# Replacements in a minibinder against an ATP-binding cassette domain

The target is an ATP-binding cassette domain-containing protein from the Terrabacteria group.

Target sequence: MTLQLDGRITRGEFAIDVALSIGNEVLGITGPNGVGKTSILRVVAGLTSLSAGSLELSGAVLDSPTQDIFVKPEQRNVGMMFQDHSLLPFLTAEENIVFALRARGVRVRDARAVATNQLEAAGIGQYRSLLPHQLSGGQSQRVCLARALVGSPRVVLLDEPLSALDELARPLVRTNLRAALQQLDGPKIIVSHDSADIDALCDRVIAL

Starting binder: MDLPEFIEALMTANPLVVKHATGPAREEFERVGRRFYELVQAEDEDNEEELEELQAAIDAFAEFMSEDRLQDYLERR

Predicted complex (target, then binder):
């Protein structure tokens, strides 16, 4: 399974040209804030469109202005975590994960079992019934990460997935994340400023 | 709109509503979202009319929260 992006992303006054091809591997993206790292993730997720060129997954076109093709985000089967930790504030930690699984056709009873096990494995099972405002930033980040990885996504997009974790939790969550990514087939993209996270998680790295 | 499309719209709009919407609009978004979740989890056939009304309300919020607003939000972090 190969993700191929060769195009232009336009954002206000700025544009970037990007060319990358990602197989079953973890690609790290580094560089200064505002250079376009999040814009690349947003284009792959379908949250914004290319201004030129194309995006393909396993030869299927997801975005091509010239061909007038734009596959909606919900049809791309992408697991994503953006830096803002966008948990649904009216759902508990467990319910946030259940909802993502339900969206991919998992039956409610099975979804609850998977969500409970994911939170236990992340070391935050005791907080499963808490609402997002009752969670620490690091706990919220772990819930968002678990939500991004469940349901066998075809592509995984992680924007600073470990940034809110303290020194004690970060190595354990990093190890668990590495294991989870290795079990998923398909492209994974991680944006990070932390060299330890890049070294441990990514198969190769590009700098913007 | 099918269920996956609807859930994706809700999740896409959520960070902008949480960050920028205030008062009654935010309260209504959260009330509608919670009620929708409860109805979908119950899988009750007798609530189809309520589900349609809730979907229309969430569709209006998703339409209100365009990609441009999401892009602006992400750039300002």
């Amino acid at each position: 399974m190969t993700l191929q992006l060769d195009g232009r992303i336009t954002r206000g006054e700025f544009a970037i040209d990007v060319a990358l091809s990602i197989g079953n591997e973890v690609l790290g993206i580094t560089g200064p804030n505002g250079v376009g790292k999040t814009s690349i993730l947003r284009v792959v997720a379908g949250l914004t469109s290319l201004s030129a060129g194309s995006l393909e997954l396993s030869g299927a076109v997801l975005d091509s202005p010239t061909q007038d093709i734009f596959v909606k985000p919900e049809q791309r089967n992408v697991g994503m975590m953006f830096q803002d930790h966008s948990l649904l504030p009216f759902l508990t930690a467990e319910e946030n994960i259940v909802f993502a699984l339900r969206a991919r056709g998992v039956r409610v009873r099975d979804a609850r079992a998977v969500a409970t096990n994911q939170l236990e494995a992340a070391g935050i099972g005791q907080y499963r019934s808490l609402l997002p405002h009752q969670l620490s930033g690091g706990q919220s980040q772990r819930v968002c990460l678990a939500r991004a990885l469940v349901g066998s996504p075809r592509v995984v997009l992680l924007d600073e997935p470990l940034s809110a974790l303290d020194e004690l939790a970060r190595p354990l969550v990093r190890t668990n994340l590495r294991a989870a990514l290795q079990q998923l087939d398909g492209p994974k993209i991680i944006v990070s400023h932390d060299s330890a996270d890049i070294d441990a998680l990514c198969d190769r790295v590009i700098a913007l | 709109m099918d269920l996956p499309e609807f859930i994706e719209a809700l999740m896409t709009a959520n960070p902008l509503v949480v960050k920028h919407a205030t008062g009654p609009a935010r309260e209504e978004f959260e009330r509608v979202g919670r009620r929708f979740y409860e109805l979908v989890q119950a899988e009750d056939e007798d609530n189809e009319e309520e589900l349609e009304e809730l979907q229309a309300a969430i569709d209006a919020f998703a339409e209100f929260m365009s990609e441009d607003r999401l892009q602006d939000y992400l750039e300002r972090r």

All structures and binding outcomes here are computed predictions, and none has been measured.

## Step 1: Ile7→Met

Ile7, in the binder's first helix, rests against the target's Phe99 and Ala103. Should the binder carry Ile7→Met, its predicted affinity rises.

Met7 keeps both contacts and reaches target Arg102. The binder shifts, bringing its Met11 onto target Phe99 and its Tyr37 onto target Val98. A longer, unbranched chain probably fits this patch better. Met7 enters the working design.

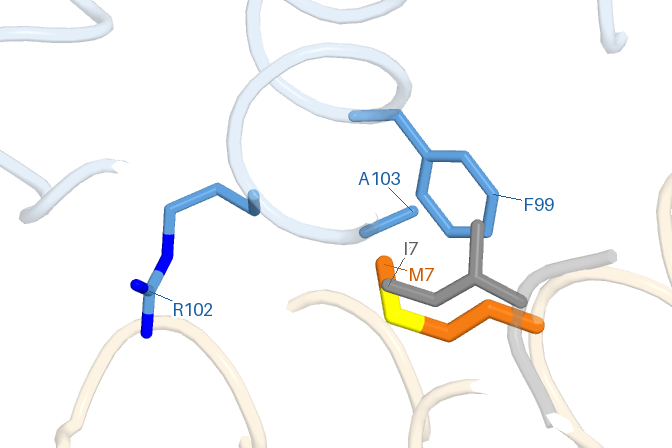
Ile7→Met, with the old side chain gray, the new one orange, and target Phe99, Arg102 and Ala103 blue. Here and below, any dashes link polar atoms that lie close in one sampled model; the discussion ignores those that don't recur across predictions.

## Step 2: Phe29→Ile and Phe36→Arg

In the binder's second helix, Phe29 touches target Phe90 and Phe36 touches target Phe99. With these replacements, modelled binding suffers badly.

No reliable complex emerges. Losing aromatic contacts and putting a charge beside target Phe99 could both be costly, but their effects cannot be separated. Neither replacement is kept.

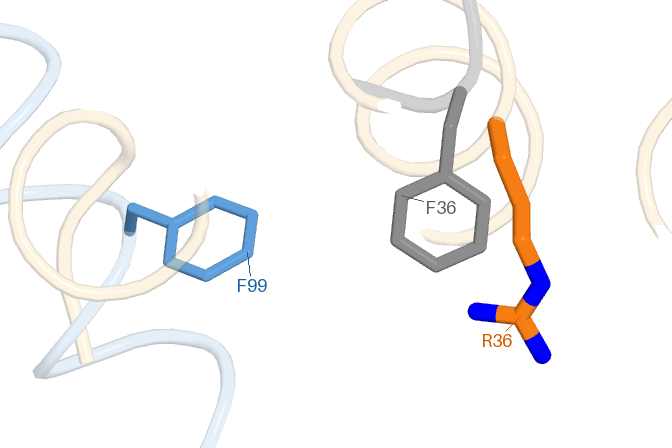
Phe36→Arg beside target Phe99, with the variant overlaid on the earlier pose.

## Step 3: Arg34→Tyr

Binder Arg34, in the second helix, lies against target Phe90, hydrogen-bonds to its backbone and forms a salt bridge with target Glu95. Relative to the working design, Arg34→Tyr is predicted to be highly detrimental to binding.

The binder can no longer be placed with confidence, plausibly because a neutral ring cannot pair with the glutamate as arginine does. Arg34 stays.

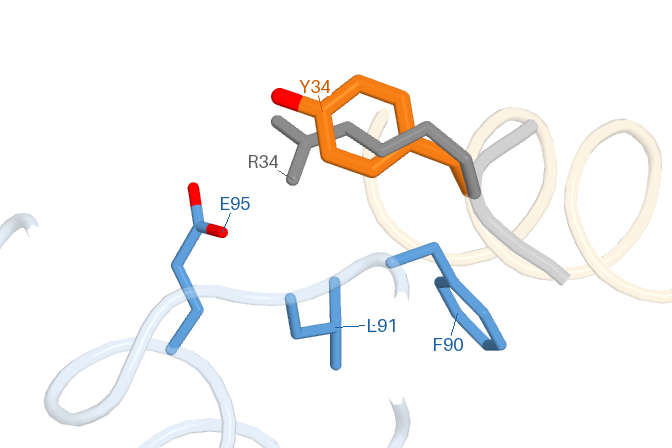
Arg34→Tyr with target Phe90, Leu91 and Glu95.

## Step 4: Arg34→Asn

The same binder arginine, which links target Phe90 and Glu95, now becomes a small amide. Should the binder carry Arg34→Asn, its computed affinity falls steeply.

Again there is no dependable placement. Since both a large and a small neutral residue fare badly, the position probably needs arginine's charge and reach. The replacement is dropped.

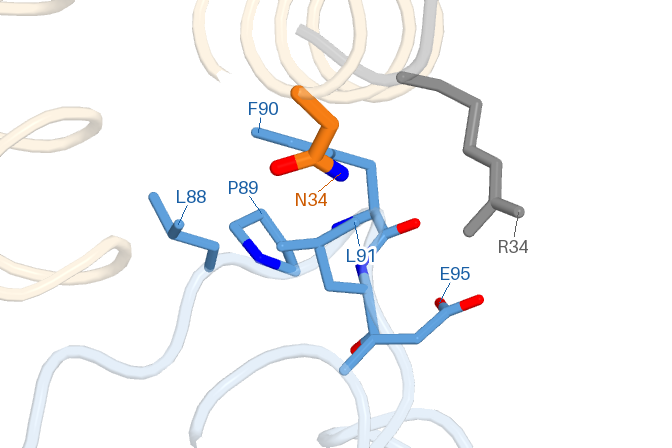
Arg34→Asn overlaid on the earlier pose, with target Leu88, Pro89, Phe90, Leu91 and Glu95.

## Step 5: Glu5→Lys and Gly33→Leu

Binder Glu5, in the first helix, touches the like-charged target Glu74, while Gly33, in the second, only grazes target Phe90. As for this pair of replacements, predicted binding suffers greatly.

The complex is too uncertain to read. Lysine should relieve the repulsion, so crowding by leucine is a reasonable suspect, though neither is tested alone. Both are discarded.

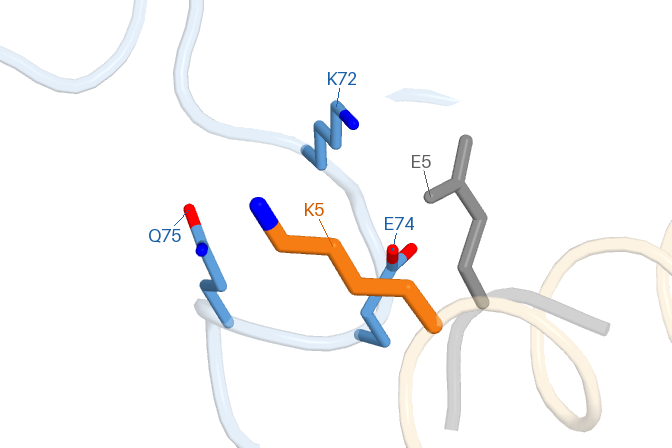
Glu5→Lys overlaid on the earlier pose, with target Lys72, Glu74 and Gln75.

## Step 6: Glu30→Leu

Binder Glu30, in the second helix, sits against Pro89 and Phe90 in a target loop. Glu30→Leu is expected to benefit binding relative to the working design.

Leu30 touches the same residues, and elsewhere binder Glu5 no longer holds its charge close to target Glu74. Leucine likely suits these nonpolar rings better than a carboxylate, which prefers water. Leu30 is carried forward.

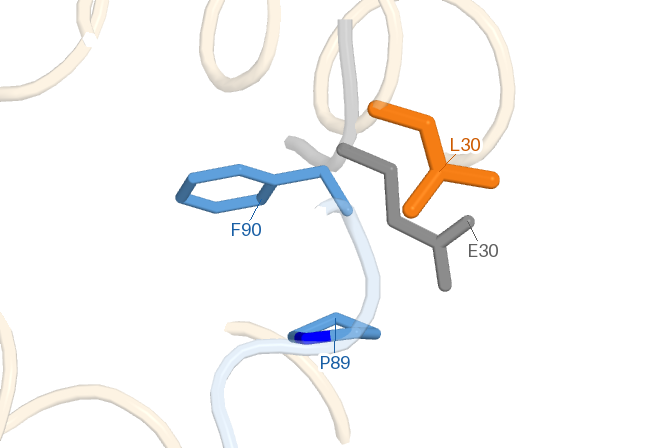
Glu30→Leu with target Pro89 and Phe90.

## Step 7: Arg77→Lys

Arg77, the binder's last residue, touches target Phe70. Should the binder carry Arg77→Lys, its predicted affinity drops sharply.

Lys77 finds no lasting partner, and the binder moves. Its Glu8 loses a salt bridge to target Arg104, and the repulsion between its Glu5 and target Glu74 returns. These changes may outweigh new contacts from binder Leu3 and Leu10, but why so mild a replacement triggers them is unclear. Arg77 stays.

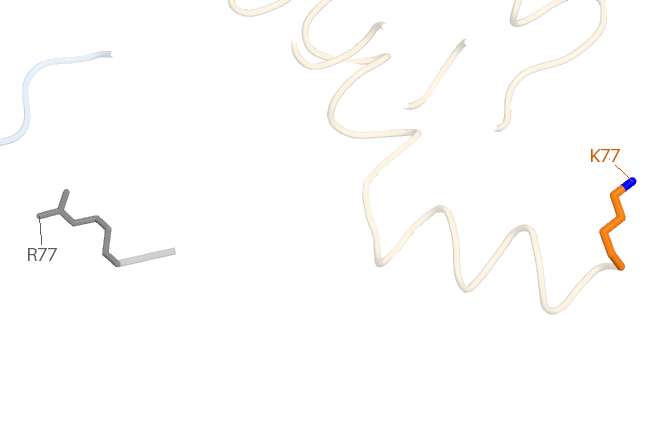
Arg77→Lys, with the old binder overlaid on the new pose and no target residue near enough to draw.

## Step 8: Asn14→Arg

Binder Asn14, in the first helix, hydrogen-bonds to the backbone of target Ser86 and Leu87 and to the serine's side chain, and touches target Leu88. With Asn14→Arg, computed binding suffers severely.

No convincing bound arrangement appears. Arginine is probably too long to reproduce the amide's close bonds to this loop. Asn14 is retained.

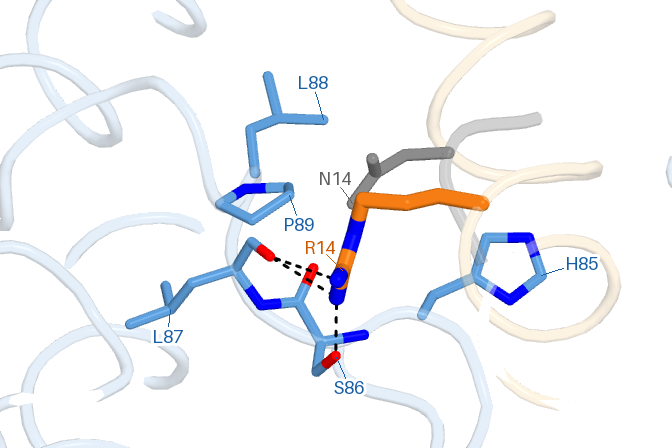
Arg replacing Asn14 beside target His85, Ser86, Leu87, Leu88 and Pro89.

## Step 9: Glu8→Lys

Binder Glu8, in the first helix, touches target Glu74 and Ala103 and forms a salt bridge with target Arg104. Glu8→Lys is predicted to be strongly detrimental to binding.

Lys8 touches only target Pro73. The binder shifts, and although some contacts form, its Tyr37 leaves target Val98 and its Gln41 stops resting on target Arg102. Giving up the salt bridge with no polar bond in return may explain the loss. Lysine is not kept.

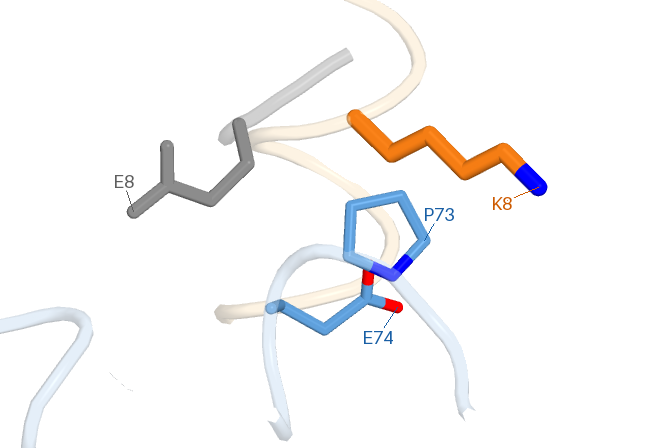
Glu8→Lys with target Pro73 and Glu74, the old binder overlaid on the new pose.

## Step 10: Tyr73→Asn

Tyr73, in the binder's fourth helix, just brushes target Pro73 and Glu74. Should the binder carry Tyr73→Asn, its modelled affinity falls.

Asn73 makes no consistent contact. The binder resettles, with its Leu3 meeting the patch around target Phe99 while its Met7 loses target Arg102. The tyrosine may help orient the binder, since its own faint contacts explain little. Tyr73 stays.

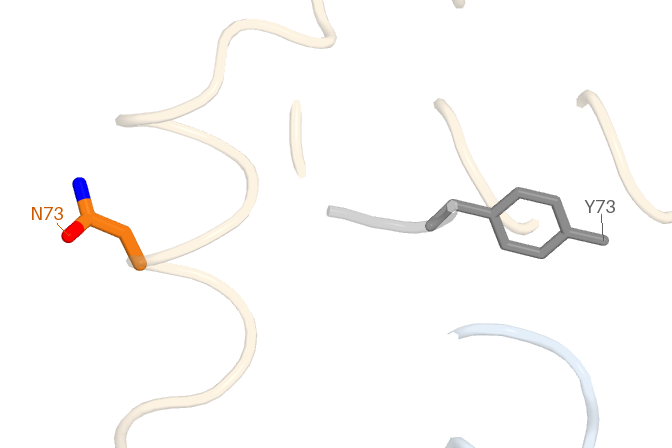
Tyr73→Asn, with the old binder overlaid on the new pose and no target residue within drawing range.

## Step 11: Glu8→Arg and Leu10→Met

In the binder's first helix, Glu8 still pairs with target Arg104 and touches target Glu74 and Ala103, while Leu10 skims target Leu88, Phe90 and Phe99. With both replaced, predicted binding improves.

Arg8 gives up the salt bridge but still touches target Glu74 and Ala103, and now hydrogen-bonds to the backbone of each. Met10 settles on target Phe99, while binder Asn14 loses its bonds to target Ser86. Given the lysine result, positive charge alone is an unlikely explanation. Arginine's backbone bonds, methionine's packing or both may be responsible. Both join the working design.

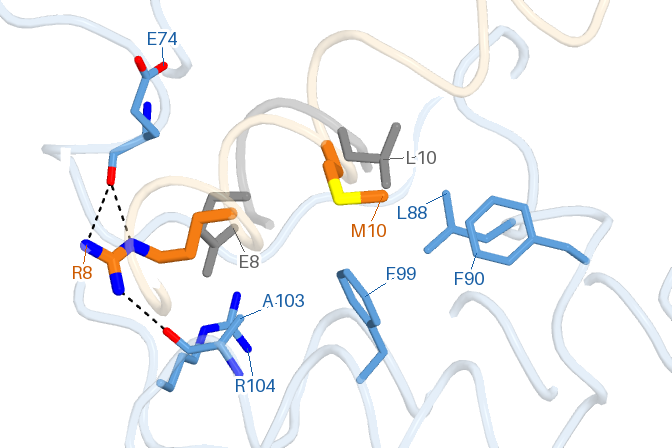
Glu8→Arg and Leu10→Met with target Glu74, Leu88, Phe90, Phe99, Ala103 and Arg104.

## Step 12: Tyr37→Glu

Binder Tyr37, in the second helix, lies across target Leu91, Glu95, Val98 and Phe99. Tyr37→Glu is expected to be very harmful to binding.

No trustworthy complex results. The replacement likely strips a broad ring from a mostly hydrophobic surface and sets a negative charge near target Glu95. Tyr37 remains.

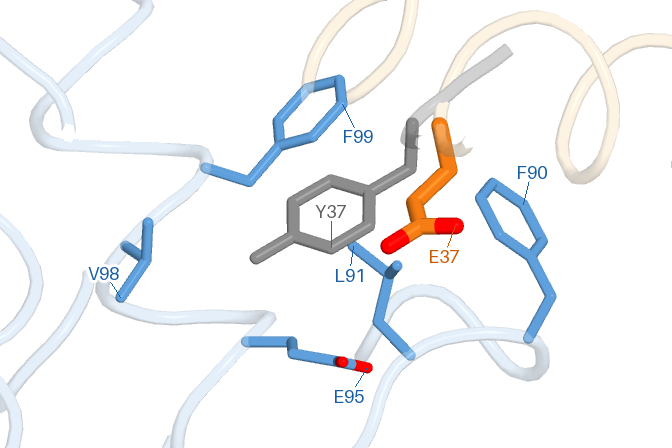
Tyr37→Glu with target Phe90, Leu91, Glu95, Val98 and Phe99.

## Step 13: Gly33→Trp

Binder Gly33, in marginal contact with target Phe90, is now replaced alone. Should the binder carry Gly33→Trp, its predicted affinity plunges.

The binder's position becomes uncertain. Together with the earlier variant containing leucine here, this suggests the second helix has no room for bulk at this spot. Gly33 is retained.

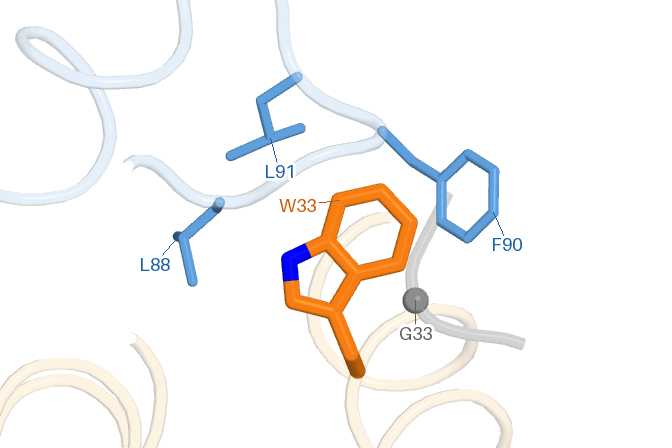
Gly33→Trp with target Leu88, Phe90 and Leu91.

## Step 14: Glu43→Asn

Glu43, in the binder loop after the second helix, forms a salt bridge with target Arg102 and touches target Val108. In the case of Glu43→Asn, modelled binding suffers.

Asn43 holds neither contact, presumably because it is shorter and uncharged. Glu43 stays.

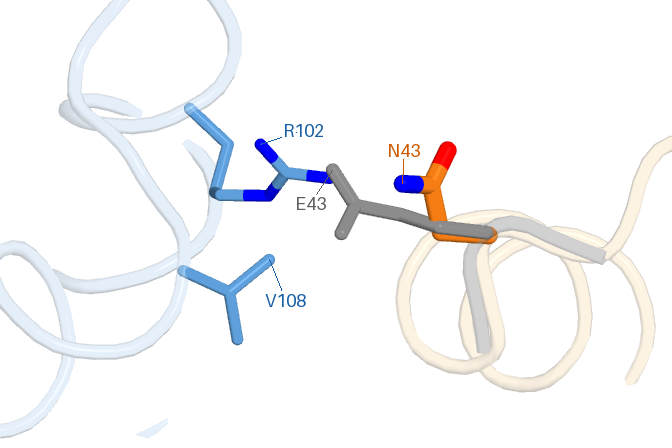
Glu43→Asn with target Arg102 and Val108.

## Step 15: Met7→Phe and Leu16→Phe

In the binder's first helix, Met7 touches target Phe99, Arg102 and Ala103, and Leu16 scarcely reaches target Asp84. The pair is predicted to be highly detrimental to binding relative to the working design.

Phe7 trades target Arg102 for Ala100, and Phe16 has no stable partner. Despite new packing nearby, binder Arg8 loses its backbone bonds and binder Glu5 its hydrogen bond to target Gln75. A rigid ring at position 7 may disturb these bonds, but Phe16 could contribute too. Neither is kept.

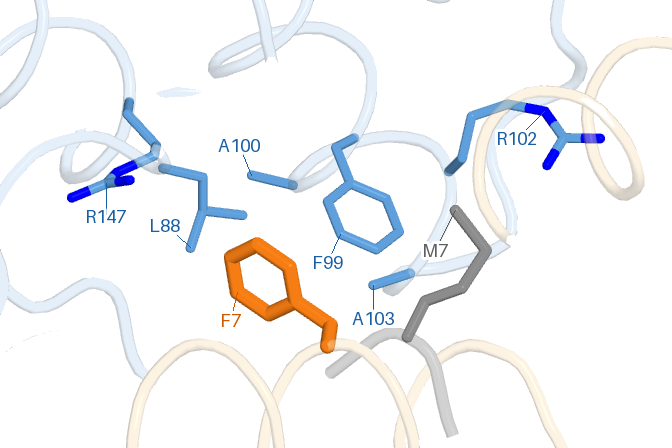
Met7→Phe with target Leu88, Phe99, Ala100, Arg102, Ala103 and Arg147.

## Step 16: Thr12→Ile and Phe29→Tyr

Binder Thr12, in the first helix, touches target Pro73 and Met80 and hydrogen-bonds through its backbone to target His85. Binder Phe29 rests on target Phe90. Should the binder carry both replacements, its computed affinity rises.

Ile12 lies against target Pro73 and Glu74, and Tyr29 covers target Pro89 as well as Phe90. Binder Asn14 regains bonds to the backbone of target Ser86 and Leu87, and binder Arg34 again leans on target Phe90. A closer fit along this loop may be the reason, though neither replacement can be credited alone. Both are kept.

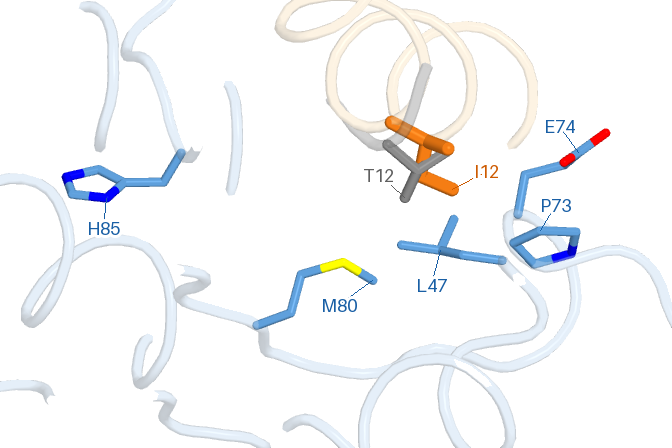
Thr12→Ile with target Leu47, Pro73, Glu74, Met80 and His85.

## The resulting design

The best design combines Ile7→Met, Glu8→Arg, Leu10→Met, Thr12→Ile, Phe29→Tyr and Glu30→Leu, and is predicted to bind far better than the starting binder.

Final sequence: MDLPEFMRAMMIANPLVVKHATGPAREEYLRVGRRFYELVQAEDEDNEEELEELQAAIDAFAEFMSEDRLQDYLERR

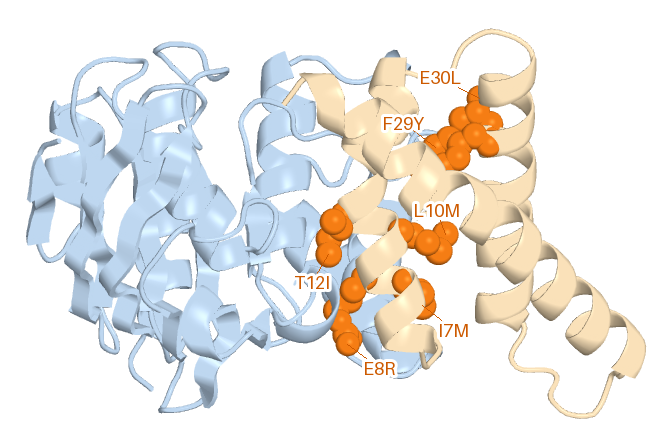
The final complex, with the target pale blue, the binder pale orange and the replaced side chains as orange spheres.

## What this target wants from a binder

The predictions favor nonpolar cover over two target patches. Around target Phe99, that means flexible methionines at binder positions 7, 10 and 11 and aromatic rings at 36 and 37. Over target Pro89 and Phe90, it means leucine at binder position 30 and probably an aromatic ring at 29.

They also favor polar side chains of the proper reach: binder Arg34 for target Glu95 and the Phe90 backbone, binder Asn14 for target Ser86 and Leu87, and binder Arg8, tested only alongside Met10, for the backbone of target Glu74 and Ala103. Glutamate is preferred to asparagine at binder position 43, although its salt bridge is absent from the final complex.

On the binder, the predictions argue against bulk at 33, a long side chain at 14, neutral residues at 34, an acid at 37, lysine at 8 and possibly phenylalanine at 7. They also favor keeping binder Tyr73 and Arg77, which seem to matter more than their sparse contacts suggest.